Biochemist: Let's set out the two chains first. The target is phosphoribosyl-ATP diphosphatase from Bacteria, possibly one domain of it, and the binder is a nanobody. Residues are numbered straight along each chain, not by an antibody scheme.
Target: MSKDWVDDIYQMQSKYRTRDWVENNPEKLKEFLKFRIAFLQEELDETRQAYMLNDAEEVVDGLIDLCVVAIGTLDAFGVDPYKAWDEVLYANMRKNVGVKAERPNPLGLPDLVKPEDWEAPSHKGNHGKFNDI
Starting nanobody: QVQLQESGGGLVQAGGSLRLSCTASGRRRSFSVMGWFRQAPGKEREFVATVNRLLGITDYADSVKGRFTISRDNAKNTVYLQMNSLKPEDTAVYYCAADRWFFELTLENADYWGQGTQVTVSS

In silico complex, binder last:
């Protein structure tokens, strides 16, 4: 049973030879990214359709497939997904749970309130090949 | 829930042409690679042609190069196999195959298969 999706997807991308293709075809990276973005949109549309059809099996599958495509795209473009994940996780974990007194959210979910020294995630130095297209 | 549906098979005289179509239907019709395999009576299923949605790259078995052309209509989730200069040796059941994730399509990595369409080339 896997507990490290980034490593799992790295292994999938190795099996598919995707990183090799990217290294050998730098002139095609813009088109490749456009295709990966279209792929994400298609997965999202399929997940929305599954929700509208009350199809829990396909909602779960669609949400997982979104993660696979997203992490796989970071991997293919040479971004360190662990570092990127940690930036987002750290920023979110430093927020405090609270309710804004004057504007409760419509679902009754707890709000996340930023501390005074809160900093947004930064991916500076971890853009991979996205800088090259 | 994904179905691949072939069409366009039939009987044709040697030297003739046929165009096969394969349409992906159902909820999850997004494939990275689609292609064609064929199986003659008493023989193993063999690779014919593939097209990669991601790269636009096509590949052909040596026995069909120059005679067959694979193409794709992404808007319709359909691939076509134009078969020209047909020979009796091309007689087989032609199967559409696809995979969601693979970069290349092989007999071993294809997860989705159509029911097949018969192509018969008479002398």
């Amino acid at each position: 049973m896997s507990k490290d999706w980034v490593d799992d997807i790295y292994q999938m991308q190795s099996k598919y030879r995707t990183r090799d293709w990217v290294e050998n075809n730098p002139e095609k990276l813009k088109e490749f990214l456009k295709f990966r973005i279209a792929f994400l949109q298609e997965e999202l549309d399929e997940t929305r359709q599954a929700y509208m059809l009350n199809d829990a099996e396909e909602v779960v599958d669609g949400l997982i497939d979104l993660c696979v495509v997203a992490i796989g795209t970071l991997d293919a473009f040479g971004v360190d997904p662990y570092k990127a994940w940690d930036e987002v996780l750290y920023a979110n974990m430093r927020k405090n749970v609270g309710v804004k007194a004057e504007r409760p959210n419509p679902l009754g979910l707890p709000d996340l309130v930023k501390p005074e020294d809160w900093e947004a995630p930064s991916h500076k130095g971890n853009h991979g090949k996205f800088n090259d297209i | 829930q994904v179905q691949l549906q072939e069409s366009g098979g039939g009987l044709v005289q040697a030297g003739g042409s046929l165009r096969l179509s394969c349409t992906a239907s159902g909820r999850r019709r997004s494939f990275s690679v689609m292609g064609w395999f064929r199986q003659a009576p008493g023989k193993e299923r063999e690779f014919v042609a593939t097209v990669n949605r991601l790269l636009g790259i096509t590949d052909y078995a040596d026995s069909v190069k120059g005679r067959f052309t694979i193409s794709r209509d992404n808007a319709k989730n359909t691939v076509y196999l134009q078969m020209n200069s047909l020979k009796p040796e091309d007689t087989a059941v032609y199967y559409c195959a696809a995979d969601r994730w693979f970069f290349e399509l092989t007999l071993e990595n294809a997860d989705y298969w159509g029911q097949g369409t018969q192509v018969t080339v008479s002398s």
Where does it sit?

Structural biologist: On a mostly helical face of the target that mixes acidic residues, such as E42, E43, E58, D61 and D65, with greasy and aromatic ones, such as Y16, W21, F35 and F39. The starting binder brings arginines to the acids, mainly R27 and R28 from CDR1, R53 from CDR2 and R100 from CDR3. Its L54, W101, F102 and F103 cover the greasy parts. Every structure and every verdict here is computed; nobody has measured binding.

Biochemist: Start with L55T in CDR2. Which way does it shift affinity for the target?

Structural biologist: Neither direction; predicted affinity is about unchanged, so the incumbent stays. L55 has no steady target contact, while T55 packs on the target's F35. The binder's R29 also gains salt bridges with target E43 and E58. These contacts don't explain why the variant fails to gain.

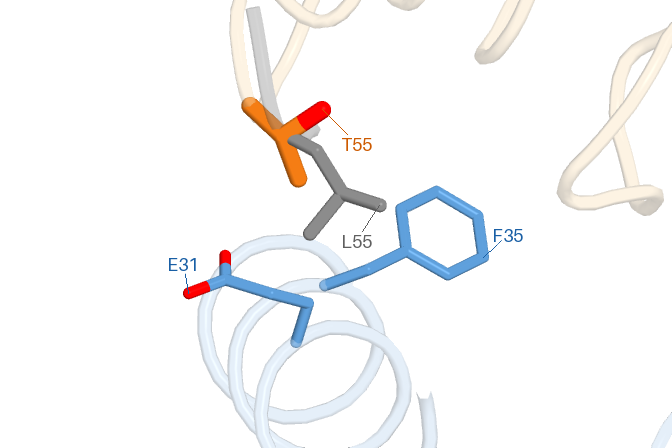
Close-up of L55T, with the old binder laid onto the new pose: old side chain gray, new one orange, target residues E31 and F35 blue. Throughout, dashed lines are the polar contacts of just the one model drawn; a bond that most other predictions lack is treated as absent in the text.

Biochemist: Next, R53W in CDR2 together with R100E in CDR3. Does the pair give the target a stronger partner than the incumbent?

Structural biologist: No, a weaker one is predicted. In the incumbent, R53 pairs with target E42, and R100 with target E43 and D65. The model can't place W53 or E100 reliably. Tryptophan carries no charge and glutamate carries the wrong one for an acidic surface, which probably hurts, but the two mutations can't be separated.

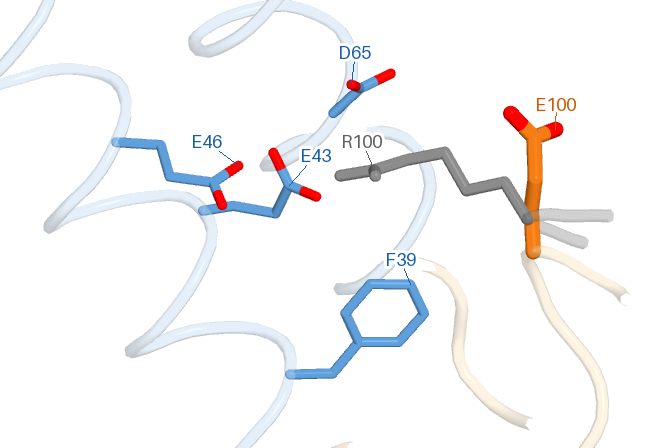
Close-up of R100E with target residues F39, E43, E46 and D65.

Biochemist: Does W101L, in CDR3, give better affinity than the incumbent has?

Structural biologist: No, poorer affinity is predicted. W101 lies against target Y16, F39, D65, V68 and V69, and L101 has no dependable placement there. Leucine is smaller and not aromatic, so it likely can't cover as much of that surface.

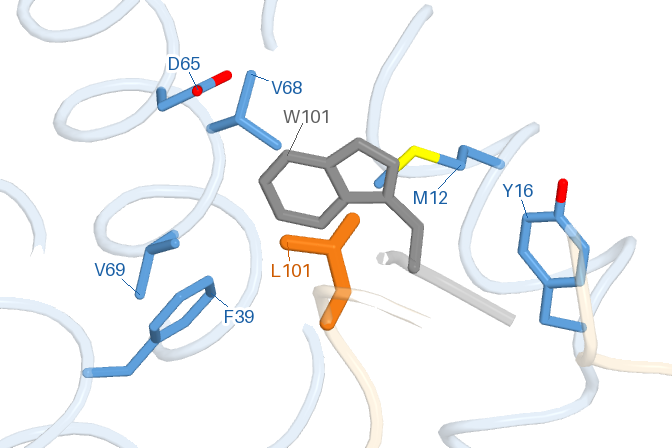
Close-up of W101L with target residues M12, Y16, F39, D65, V68 and V69.

Biochemist: Back to position 55, this time with L55I. Is it an upgrade?

Structural biologist: Yes, a predicted upgrade, and I55 is carried forward. Where L55 made no steady contact, I55 packs on target K34 and F35. The binder's R29 gains a salt bridge with target D61, while R28 loses those with D61 and D65. Isoleucine's greasy surface may suit F35 better than threonine's, though leucine is just as greasy, so shape probably matters too.

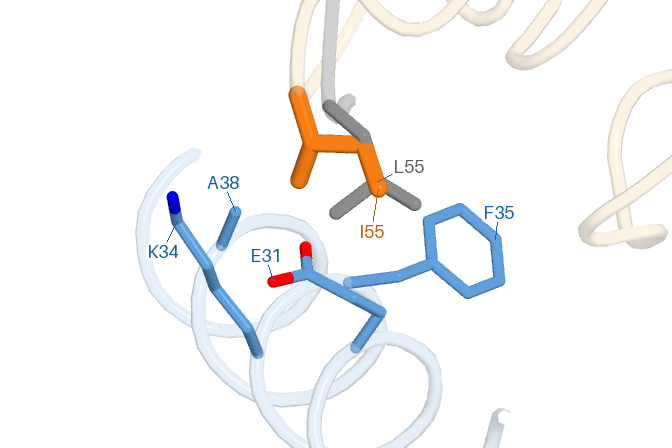
Close-up of L55I, with the old binder laid onto the new pose and target residues E31, K34, F35 and A38 drawn.

Biochemist: On that incumbent, take L54I in CDR2 with R100S in CDR3. Which direction?

Structural biologist: Downward, with a large predicted drop in affinity. L54 packs on target F35, A38, F39 and E42. R100 packs on target F39 and forms salt bridges with E43 and D65. Neither I54 nor S100 is placed with confidence. Serine can't replace arginine's charge, a likely part of the loss, but the share due to L54I is unknown.

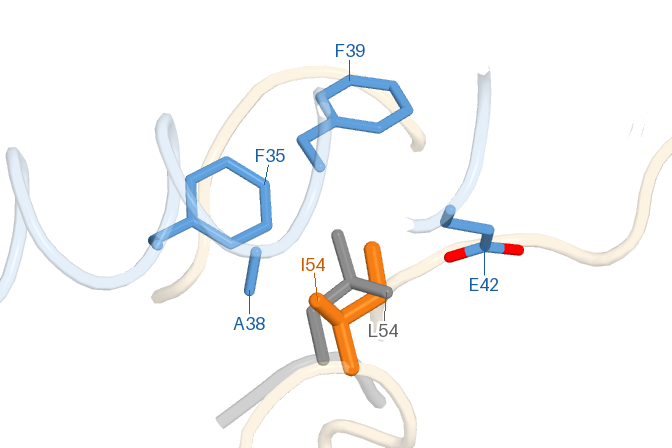
Close-up of L54I with target residues F35, A38, F39 and E42.

Biochemist: What about R100K alone? Is that variant a stronger partner than the incumbent?

Structural biologist: No, an equivalent one is predicted, and R100 stays. K100 keeps the packing on target F39 and both salt bridges, to E43 and D65. Elsewhere, binder R27 and R28 gain contacts with target D55 and D61, and R29 loses its bridge to D61. The retained positive charge probably explains the tie.

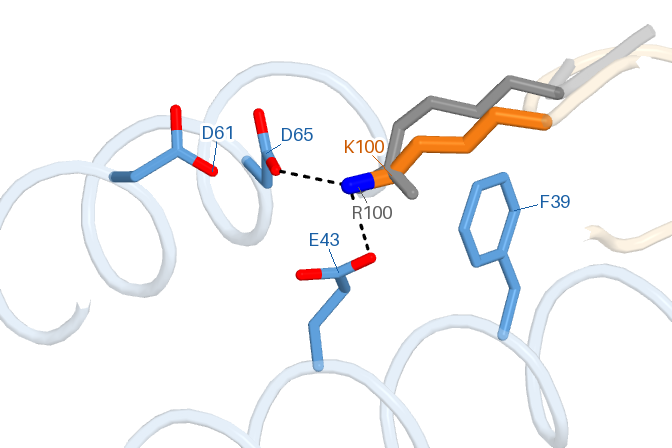
Close-up of R100K with target residues F39, E43, D61 and D65.

Biochemist: Now R29F in CDR1 with L54W in CDR2. Better affinity than the incumbent's?

Structural biologist: No, poorer affinity is predicted. R29 forms salt bridges with target E43, E46, E58, D61 and D65, and its side chain hydrogen-bonds to the backbone of E58. L54 has the greasy contacts already described. Both replacements lack a trustworthy position. Losing R29's charge among so many acids is a plausible cause, but L54W may contribute.

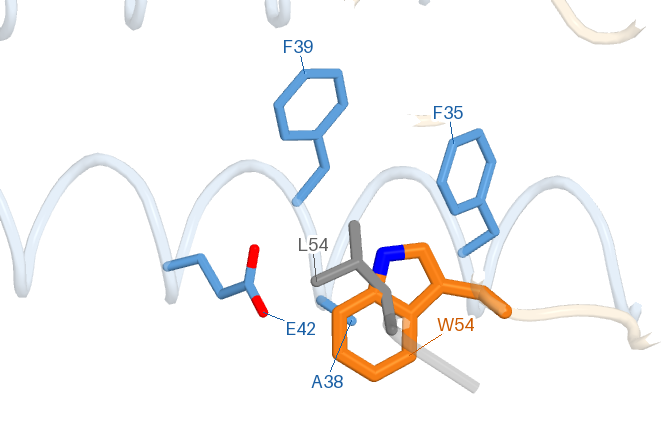
Close-up of L54W with target residues F35, A38, F39 and E42.

Biochemist: And L54R by itself: is it an upgrade?

Structural biologist: Yes, it's an upgrade by prediction, and R54 joins I55 in the incumbent. L54 packs on target F35, A38, F39 and E42. R54 still packs on F35 and F39, and adds a salt bridge with E42. That new charge pairing is the likely benefit.

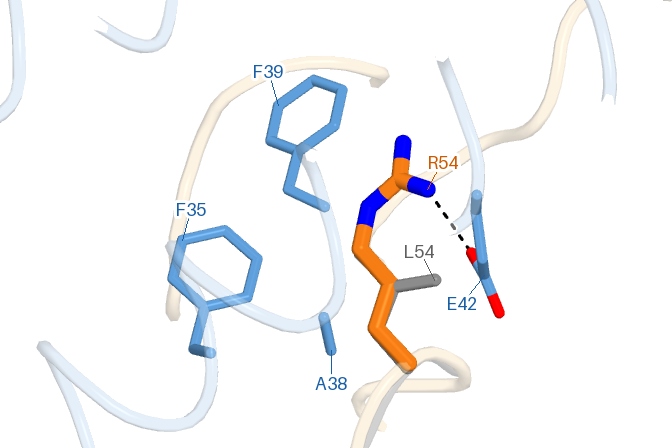
Close-up of L54R with target residues F35, A38, F39 and E42.

Biochemist: With R54 in place, try R54I and, in CDR3, E104S. Which way does affinity go?

Structural biologist: Downward, and far so in the prediction. I54 still packs on target F35 and F39 but loses the E42 salt bridge. The binder's E104 packs on and hydrogen-bonds to target W21 and forms a salt bridge with target K28, whereas S104 has no steady contact. Both mutations remove a charge pairing, so either could be responsible. Added W101 contacts with target D65 and V69 don't make up for it.

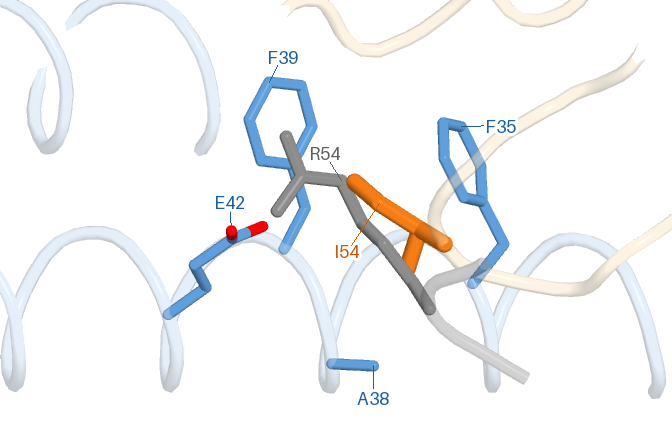
Close-up of R54I with target residues F35, A38, F39 and E42.

Biochemist: Then R54L with I57V, both in CDR2. A stronger partner than the incumbent?

Structural biologist: No, a far weaker one is predicted. L54 regains contact with target A38 and still touches F35, F39 and E42, but can't form the salt bridge. I57 packs on target E31, which V57 only grazes. R54L simply undoes the previous gain, so some loss is expected from it; how much the smaller valine adds isn't isolated.

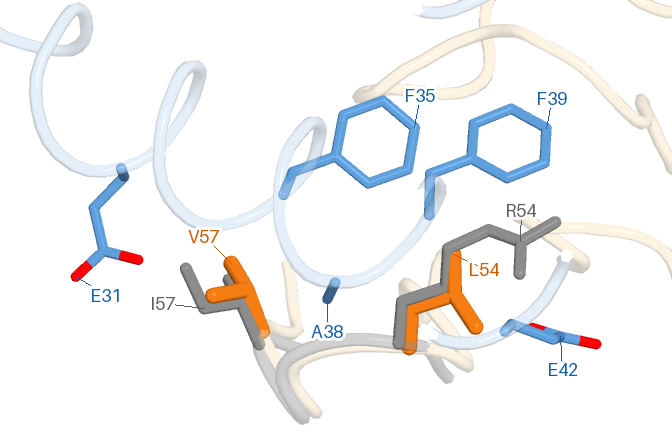
Close-up of R54L and I57V with target residues E31, F35, A38, F39 and E42.

Biochemist: Does F103I, in CDR3, bring better affinity?

Structural biologist: No, poorer affinity is expected. F103 packs on target W21, E31, F32 and F35; I103 keeps all but E31. Binder S30 gains a hydrogen bond to target E42, and W101 gains contacts with D65 and V69, yet the variant still falls behind. Isoleucine has no aromatic ring to offer this aromatic-rich patch, which may be why.

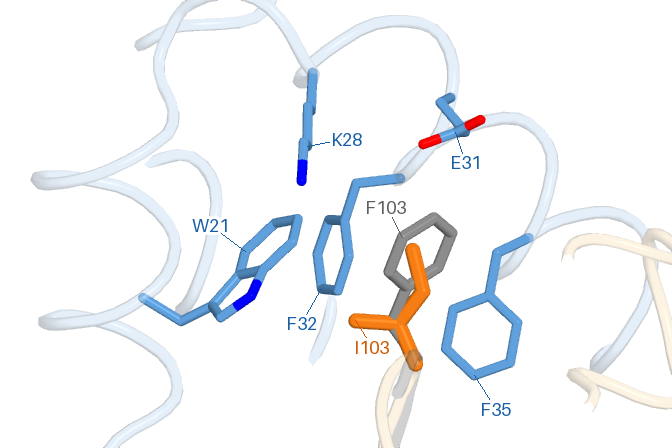
Close-up of F103I with target residues W21, K28, E31, F32 and F35.

Biochemist: Same position, F103G. Upgrade or not?

Structural biologist: No, it's a downgrade, and a large one in the predictions. G103 has no reliable placement against the residues F103 covers. Glycine has no side chain to fill the space, so the greasy contact is probably lost altogether.

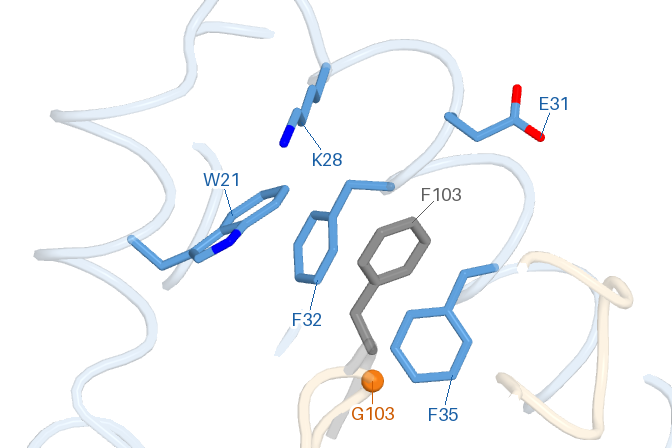
Close-up of F103G with target residues W21, K28, E31, F32 and F35.

Biochemist: One residue earlier, F102I. Which direction?

Structural biologist: Neither; predicted affinity is about level, and F102 stays. Both F102 and I102 pack on target Y16, so a greasy side chain of either kind seems adequate. Around it, R29 gains a salt bridge with target E46, W101 gains contacts with M12 and Y16, and R27 loses its bridge to E58.

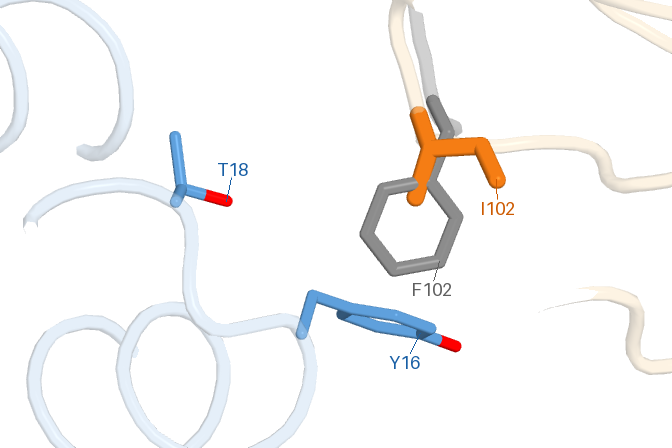
Close-up of F102I with target residues Y16 and T18.

Biochemist: Consider I57T in CDR2 with F102M in CDR3. Is the double variant a stronger partner?

Structural biologist: Yes, a stronger partner is predicted, and both mutations are carried forward. T57 still packs on target E31, and M102 still packs on Y16. Binder R28 gains a salt bridge with target D65. Threonine's polarity may suit a neighbour as charged as E31, but the pair was only tried together, so neither mutation earns the credit alone.

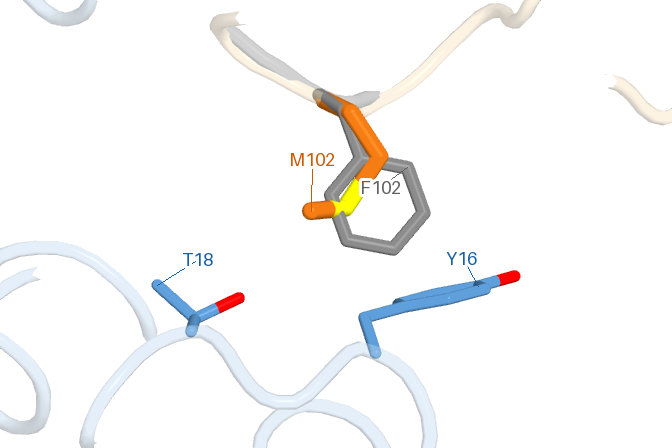
Close-up of F102M with target residues Y16 and T18.

Biochemist: On this new incumbent, R28N and S32V, both in CDR1. Better affinity?

Structural biologist: No, much poorer affinity is predicted. R28 forms salt bridges with target E43, E58, D61 and D65, and S32 packs on F35. Neither N28 nor V32 settles into a dependable position. Asparagine is neutral and can't form those salt bridges, a likely factor, though S32V isn't ruled out.

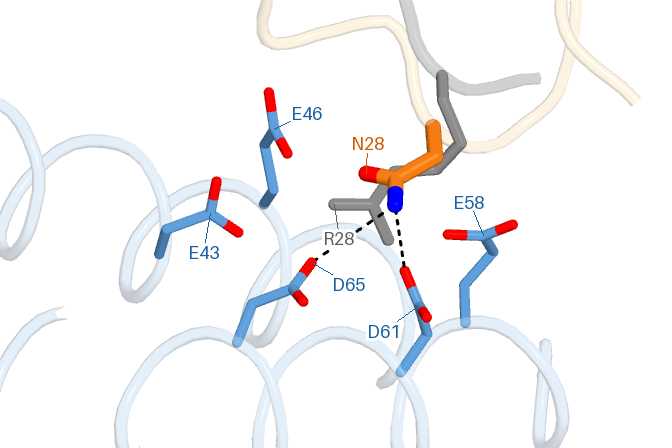
Close-up of R28N with target residues E43, E46, E58, D61 and D65.

Biochemist: Is R53K with F103N an upgrade?

Structural biologist: No, it's a large downgrade by prediction. R53 pairs with target E42, and F103 packs on W21, E31, F32 and F35; the model is unsure where K53 and N103 go. Lysine keeps the charge, while asparagine swaps a greasy ring for a small polar group, so F103N is the likelier culprit. The pair doesn't prove it.

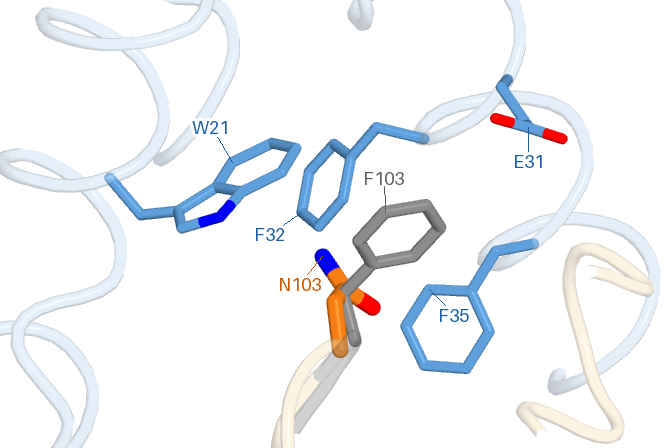
Close-up of F103N, with the variant laid onto the earlier design's pose and target residues W21, E31, F32 and F35 drawn.

Biochemist: Now N52D and I55H, both in CDR2. Which way?

Structural biologist: Downward, with affinity predicted to fall a long way. N52 packs on target F35, and I55 on E31 and F35. Neither D52 nor H55 is confidently placed. Aspartate brings negative charge to an already acidic site, which may hurt, but I55H could also be to blame.

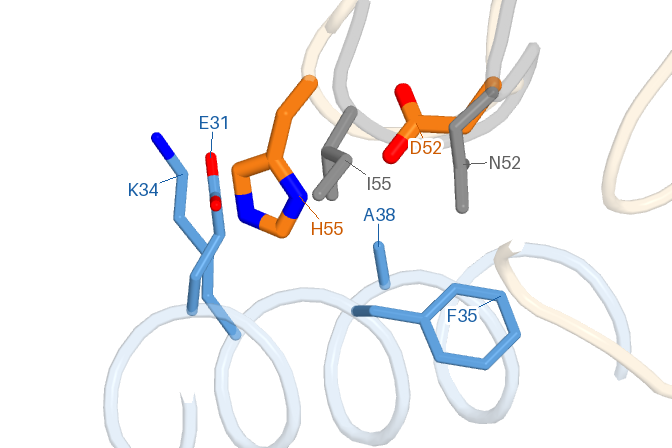
Close-up of I55H and N52D, with the variant laid onto the earlier design's pose and target residues E31, K34, F35 and A38 drawn.

Biochemist: And N52S alone: a stronger partner than the incumbent?

Structural biologist: No, a far weaker one is predicted. N52 packs on target F35, and S52 has no clear placement. Serine is smaller and may reach less of F35, but that single contact hardly accounts for so large a drop.

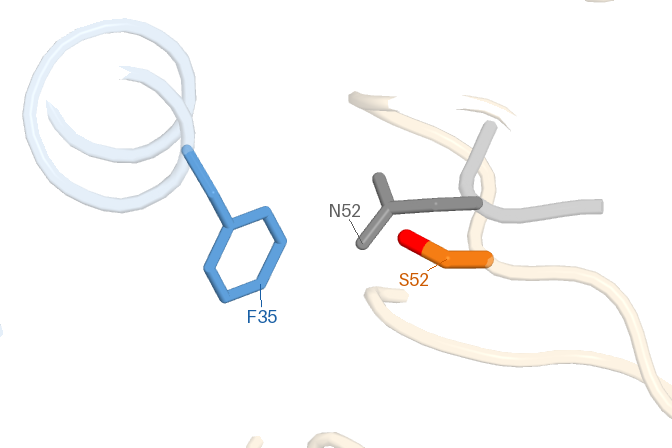
Close-up of N52S with target residue F35.

Biochemist: So which design finishes on top?

Structural biologist: The one carrying L55I, L54R, I57T and F102M. It is predicted to bind far better than the start, with moderate confidence in its modelled interface.
Final nanobody: QVQLQESGGGLVQAGGSLRLSCTASGRRRSFSVMGWFRQAPGKEREFVATVNRRIGTTDYADSVKGRFTISRDNAKNTVYLQMNSLKPEDTAVYYCAADRWMFELTLENADYWGQGTQVTVSS

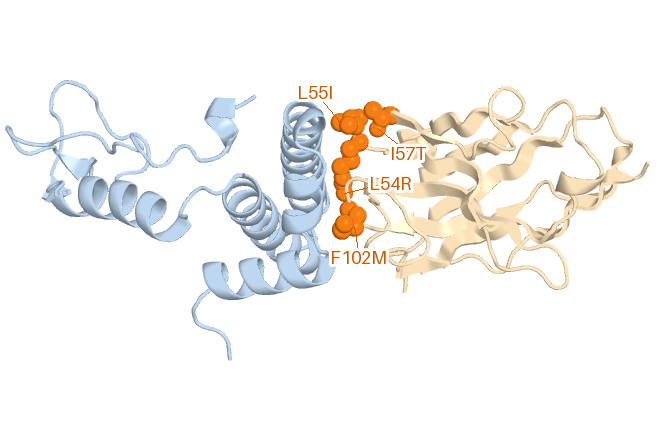
The whole final complex, target pale blue and binder pale orange, with the side chains that differ from the start as orange spheres.

Biochemist: What does this target want from a binder?

Structural biologist: The predictions favor positive charge facing the acidic helices. At position 100, arginine and lysine rank alike, while both variants without a positive charge there lose, each alongside a second mutation. Arginines at 28, 29 and 53 look worth keeping, though each was changed only in a pair. Position 54 favors arginine, which packs on F35 and F39 and also pairs with E42.

For the greasy and aromatic patches, keep W101 and F103; glycine at 103 is far worse than isoleucine. Position 102 is more forgiving: phenylalanine and isoleucine rank alike, and methionine sits in the best design. Position 55 favors isoleucine over leucine, with threonine no better than leucine. N52 should stay, even though its contacts don't fully say why. Threonine at 57 is a reasonable choice, but its benefit was never separated from F102M. E104, the binder's acid opposite target K28, also seems worth keeping, with the same kind of doubt.

What to avoid is negative charge facing the acids, and small or polar replacements where an aromatic ring covers the target's greasy surface.